Q: The target is a bacterial phospholipid/glycerol acyltransferase domain-containing protein: MWVYLLQKLSWIILTPLFKFFLHLKISGQKNFNLVKQKQFFIIANHISYLDPFLVSATVPFFKFLKMDFRYMTKAYWFKIYPIIKFLGAYPLKRKQKTLEKTLAETEKFIEKGKQMLIFPEGTIPKQGERLPVRQGIAYLAKKYNLPILPIALKGSDRINGEKSVDIKKIFSRKYSVSVKIGKPFYYNDVADNNMDYHSVAYKIMEQVRMIL

The starting binder is a nanobody: QVQLVESGGGSVQAGGSLRLSCVASGDTSNIVIEGWFRQAPGKEREGVAALIRVFGLKYYADSVKGRFTVSLDNAKNTVYLQMNSLKPEDTALYYCAAVVYELGEDQDLEPYMYWGQGTQVTVSA

Predicted structure:
Amino acid sequence: MWVYLLQKLSWIILTPLFKFFLHLKISGQKNFNLVKQKQFFIIANHISYLDPFLVSATVPFFKFLKMDFRYMTKAYWFKIYPIIKFLGAYPLKRKQKTLEKTLAETEKFIEKGKQMLIFPEGTIPKQGERLPVRQGIAYLAKKYNLPILPIALKGSDRINGEKSVDIKKIFSRKYSVSVKIGKPFYYNDVADNNMDYHSVAYKIMEQVRMIL
Amino acid sequence: QVQLVESGGGSVQAGGSLRLSCVASGDTSNIVIEGWFRQAPGKEREGVAALIRVFGLKYYADSVKGRFTVSLDNAKNTVYLQMNSLKPEDTALYYCAAVVYELGEDQDLEPYMYWGQGTQVTVSA
């Protein structure tokens, strides 16, 4: 109840701010209409501390009212921004022995019918860093066979500071952010029988990278 | 749709004052943010001041804090930028902008940004 309500309030507050200060450009919003199921995965590249909120801003409000989404984040961020717990964030549990145990809380939300926002790269890259794609998305996509909506984020890395977003950069209005929504797909659209989860996860992430 | 028309620009000596006006017309009931941007020759457009109607919050660029004030006259649908203690570096083309919630092509609520045509402010030394 509270997470749902606060997500809608945050959309109302943040989407005009993104439009006004970040020149937010969104393309492909009509592709939300191609997702026939109420529940689906969203996958995105991760380049900024604002990315979960930028993804939320891509959804037109009345469609967003039908959503209640969750995303995994590092426990560190809950100490800095405890409000994110009420906006759909849940903590990453580290040092788990199996993929299933690592994803247990994620699967709990999926089984509750939540929309899941997943960053297959797992973390924000440092300048010039290329991060591997985590196999968890391939496991989840195969197990649940839900539609996957790829979303590409561009430009939001420019407003990062050392440890968080740089508010002065946002208010300068010198930096533009764009978000592109691709067409939904399923596990079997990108996987074949001889691919392991690691290889499939790269194919899944390719759907985001192709629309950058 | 919303139309924005700026006025009040002109030339002034350093230390002087100007008051810019931005009159909004059309479907103005859903305006959620209004504000002012400026673009000096050879520079990128930058934010100057903003007013978020829902909470009455005002934001100012560091370069103008204490000198500029944004305000709203709801009865006239007019946003003002009072510019005091003007400096030559304030010389720029000043734009009014607004973000408005509107129904998009899919009959869903979306924020849209509208711009005025701009008004020139010139501050001589």

How does it sit on the target?

A: It has no reliably predicted placement. All structures and outcomes here come from computation, not from experiment. Residues are numbered sequentially along each chain, rather than by an antibody scheme.

Q: What does D108Y do in the binder's CDR3?

A: D108 has no dependable contacts to start from. The swap is computed to be unfavorable. The mutant also lacks a settled pose, so contacts cannot explain the result.

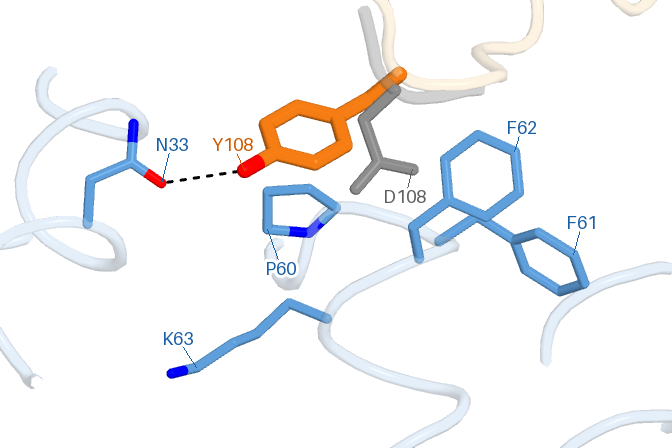
D108Y near target P60, F61 and F62, with the old side chain gray, the new one orange and target residues blue. Each close-up shows one of several predicted models, with close polar atoms joined by dashes; only those that persist from model to model count as bonds in the text.

Q: And A50V, in CDR2?

A: A50 likewise has no assignable partner. Valine is computed to be unfavorable, and the placement stays too uncertain to say why.

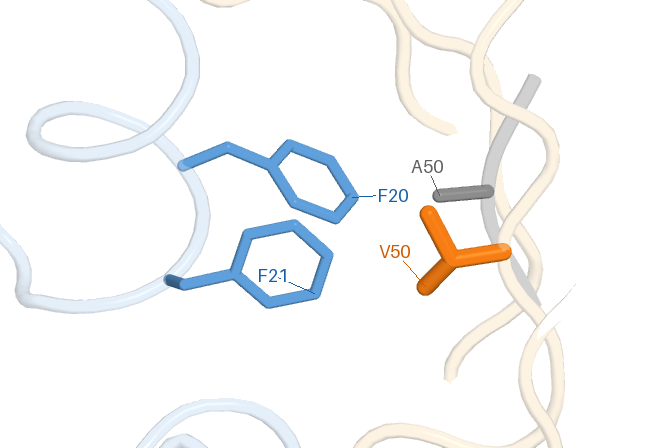
A50V with target F20 and F21.

Q: What about removing a CDR3 side chain with M113G?

A: What M113 touches is unclear. This mutant is computed to be unfavorable too, with no trustworthy pose to interpret. The starting sequence remains the working design.

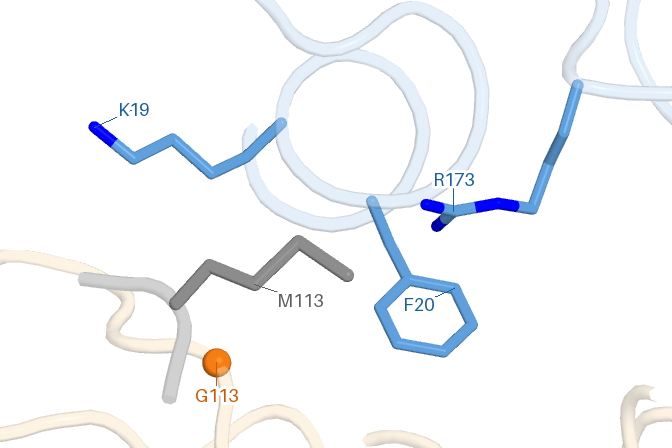
M113G with target K19, F20 and R173.

Q: How does I33V fare in CDR1?

A: I33 has no defined contacts either. The swap is computed to be favorable, and the mutant becomes the working design. A pose now emerges, with V33 against target P16 and F20. Valine keeps isoleucine's branched, nonpolar character with one carbon fewer, which may let the loop settle against this helical surface.

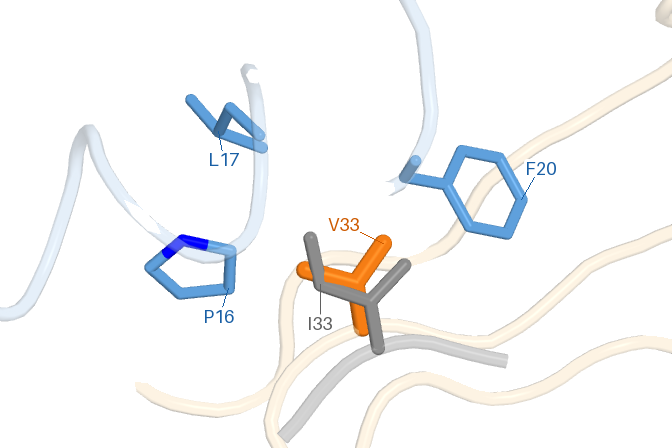
I33V with target P16, L17 and F20.

Q: With V33 in place, what does Y59I do?

A: Y59, in CDR2, rests against target F171. The swap is computed to be strongly favorable and is kept. I59 touches both F171 and F21 of the target. Elsewhere, binder V33 trades target P16 for F21, binder F37 meets target H23, and the backbone of binder W36 gains a hydrogen bond to target R173. A smaller, wholly nonpolar side chain probably fits these phenylalanines better, letting the framework draw closer.

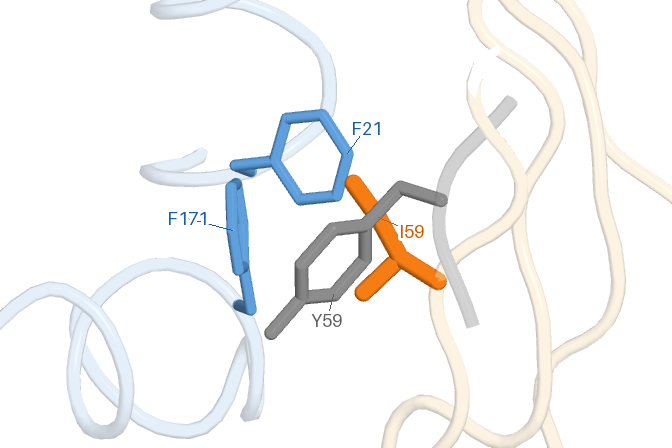
Y59I with target F21 and F171.

Q: What if F55Y adds a hydroxyl to CDR2?

A: F55 lies against target I13. Tyrosine is computed to be unfavorable, so phenylalanine stays. The new ring only grazes I13, perhaps because its polar hydroxyl is poorly suited to a nonpolar partner.

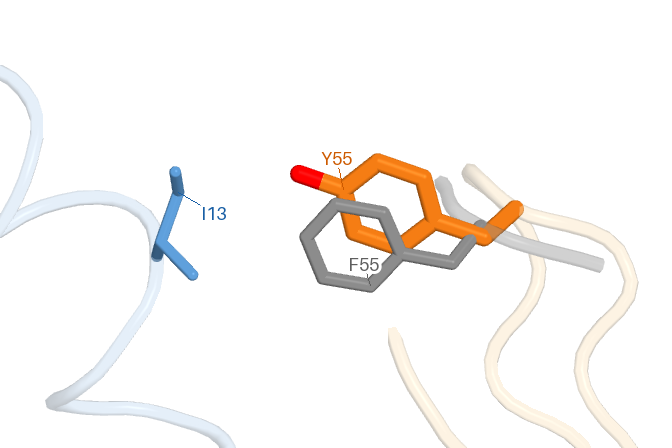
F55Y with target I13.

Q: And V32M, back in CDR1?

A: V32 contacts target P16. Methionine is computed to be favorable and joins the working design. Its partner is still P16, so the contacts offer no clear explanation, though a longer, flexible chain may mold better to the proline ring.

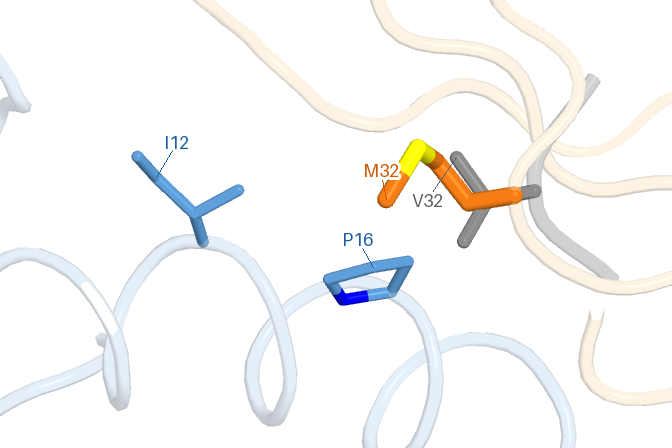
V32M with target I12 and P16.

Q: What happens with Q107G in CDR3?

A: Q107 only brushes target F62. The swap is computed to be neutral and is not adopted. Glycine has the same marginal contact, suggesting that the glutamine side chain contributes little.

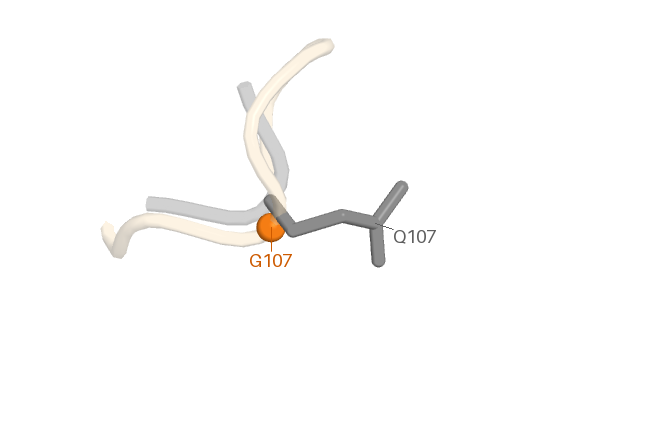
Q107G, with no target residue near enough to be drawn.

Q: What about its neighbor, with D108L?

A: In the working design, D108 sits against target P60, F61 and F62 and hydrogen-bonds to the backbone of the latter two. Leucine is computed to be unfavorable. It retains only the packing against F62, although binder Y101 gains a hydrogen bond to target T15. Leucine resembles aspartate in shape but cannot accept hydrogen bonds with its side chain, which is the likely cost.

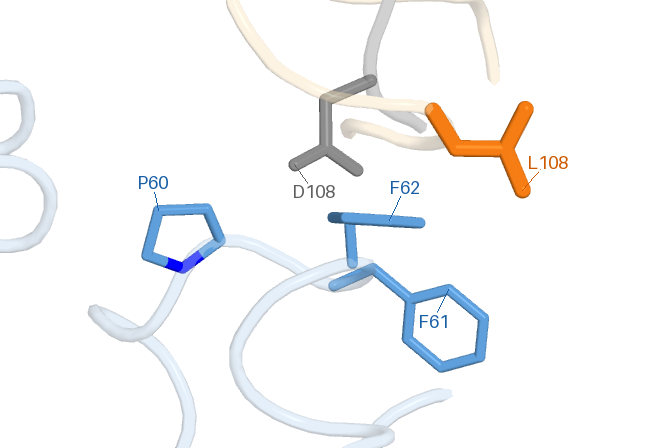
D108L with target P60, F61 and F62.

Q: How does D108M compare with the working design?

A: It replaces the same aspartate, with its packing and its bonds to the target backbone. This mutant is computed to be strongly unfavorable. M108 still touches target P60, F61 and F62, but the hydrogen bonds are gone. Together with leucine, it suggests that nonpolar contact cannot replace those bonds, even beside two phenylalanines.

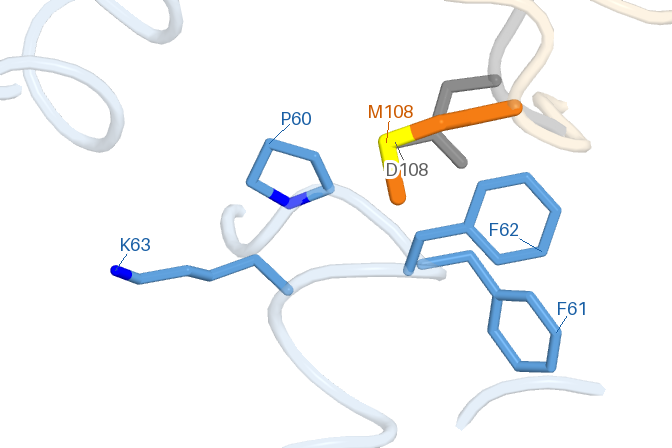
D108M with target P60, F61, F62 and K63.

Q: What does I52L do in CDR2?

A: I52 nestles against target L17 and F21. The swap is computed to be unfavorable. L52 keeps both partners, but binder V33 loses its own contacts with them, and the backbone of binder A49 loses a hydrogen bond to target R173. Moving the side chain's branch point may be enough to nudge the neighbors out of position.

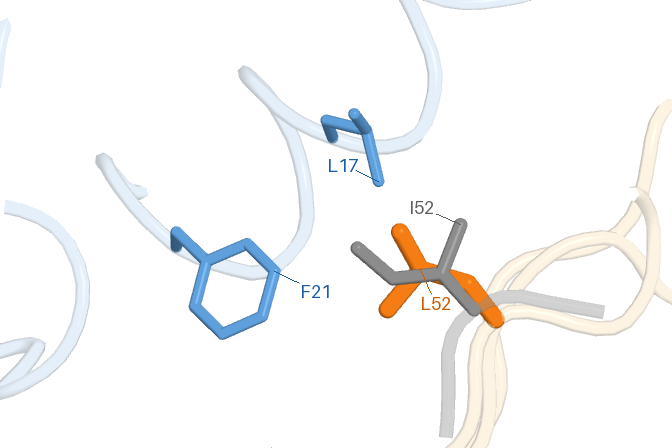
I52L with target L17 and F21.

Q: And E34F, putting a ring in CDR1?

A: E34 makes only glancing contact with target F20. Phenylalanine is computed to be strongly unfavorable. It hardly reaches F20 either, while binder V33 loses target L17 and F21, and binder W36 loses its backbone bond to target R173. The bulky ring seems to disturb the surrounding fit without adding useful packing.

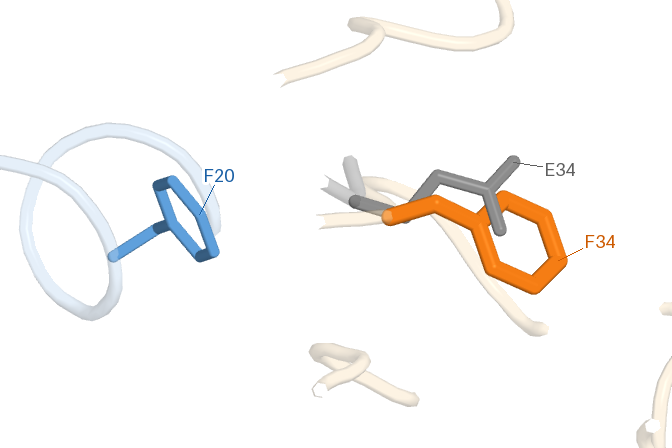
E34F with target F20.

Q: How about V54I in CDR2?

A: V54 has no consistent partner on the target. The mutant is computed to be about level with the working design, so valine stays. I54 just skims target I13, apparently too lightly to matter.

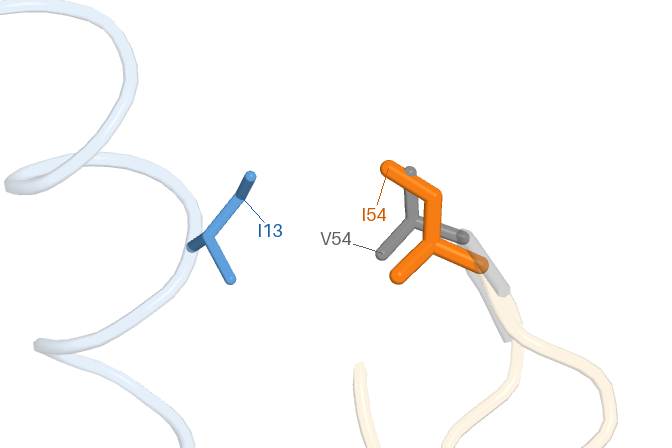
V54I with target I13.

Q: What comes of A50F?

A: A50 now sits against target F20 and F21. The swap is computed to be strongly unfavorable. F50 touches both rings, but the backbones of binder W36 and A49 lose their bonds to target R173, and binder M113 loses target K19. The larger side chain probably props the surfaces apart. A preference for a small residue would also fit the earlier valine result, though that mutant has no clear pose.

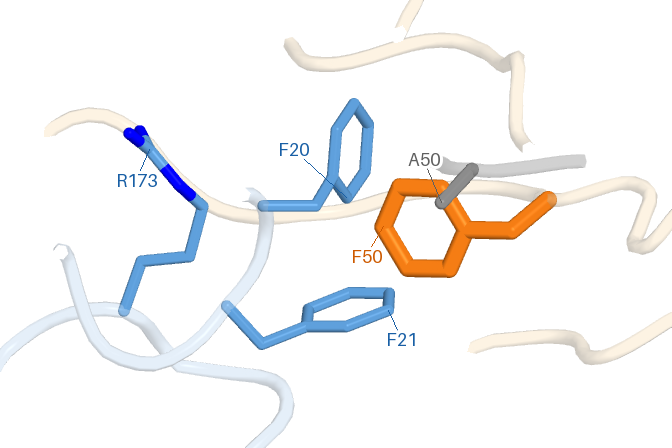
A50F with target F20, F21 and R173.

Q: And Q107V?

A: Q107 still lies at the fringe of target F62. Valine is computed to make no real difference, and glutamine stays. V107 is just as loosely engaged, so, as with glycine, this position seems to matter little.

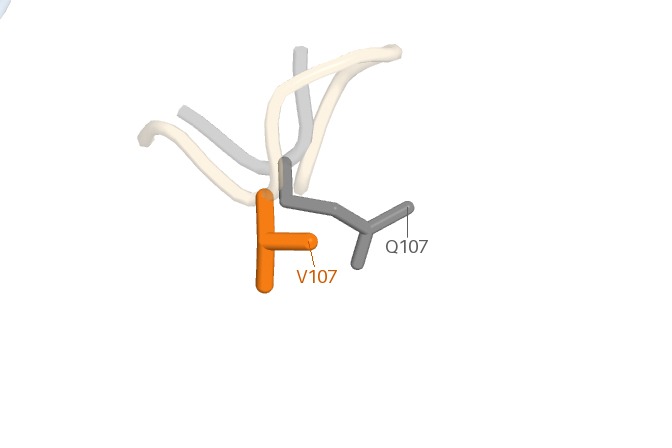
Q107V, with no target residue within drawing range.

Q: Which design comes out best overall?

A: The working design carrying V32M/I33V/Y59I. It is computed to be strongly favorable relative to the start, and its interface is confidently predicted.

Its sequence is: QVQLVESGGGSVQAGGSLRLSCVASGDTSNIMVEGWFRQAPGKEREGVAALIRVFGLKIYADSVKGRFTVSLDNAKNTVYLQMNSLKPEDTALYYCAAVVYELGEDQDLEPYMYWGQGTQVTVSA

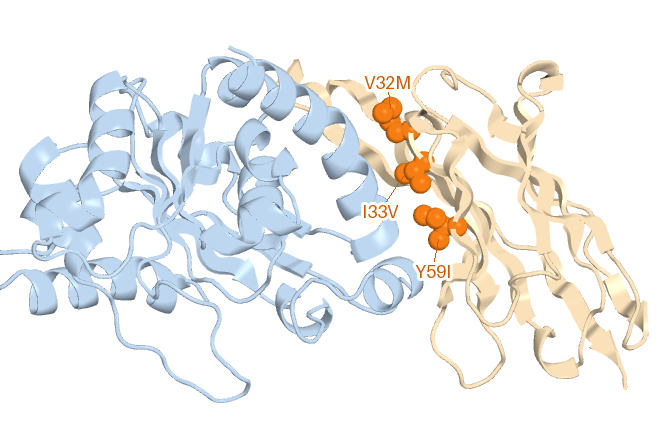
The final complex, with the target pale blue, the binder pale orange and the V32M/I33V/Y59I side chains as orange spheres.

Q: So what does this target want from a binder?

A: The predictions favor closely fitted nonpolar side chains over target P16, L17, F20 and F21. On the binder, that means flexible M32, compact V33, small A50, branched I52, and I59 bridging target F21 and F171. Binder F55 covers target I13, while V99, Y101, P111 and M113 extend the packing along the same helical stretch.

Polar contacts appear to anchor this patch. Binder D108 bonds to the backbone of target F61 and F62, and aspartate is preferred over every replacement tried. The backbones of binder W36 and A49 bond to target R173, and that of binder G47 to target S172. Binder D62 forms a salt bridge with target K168, though no swap tests it.

Binder positions 54 and 107 tolerate the swaps tried. The predictions argue against extra bulk at 50, phenylalanine at 34, leucine at 52, tyrosine at 55 or 59, and any gain in hydrophobicity that sacrifices the hydrogen bonds at 108.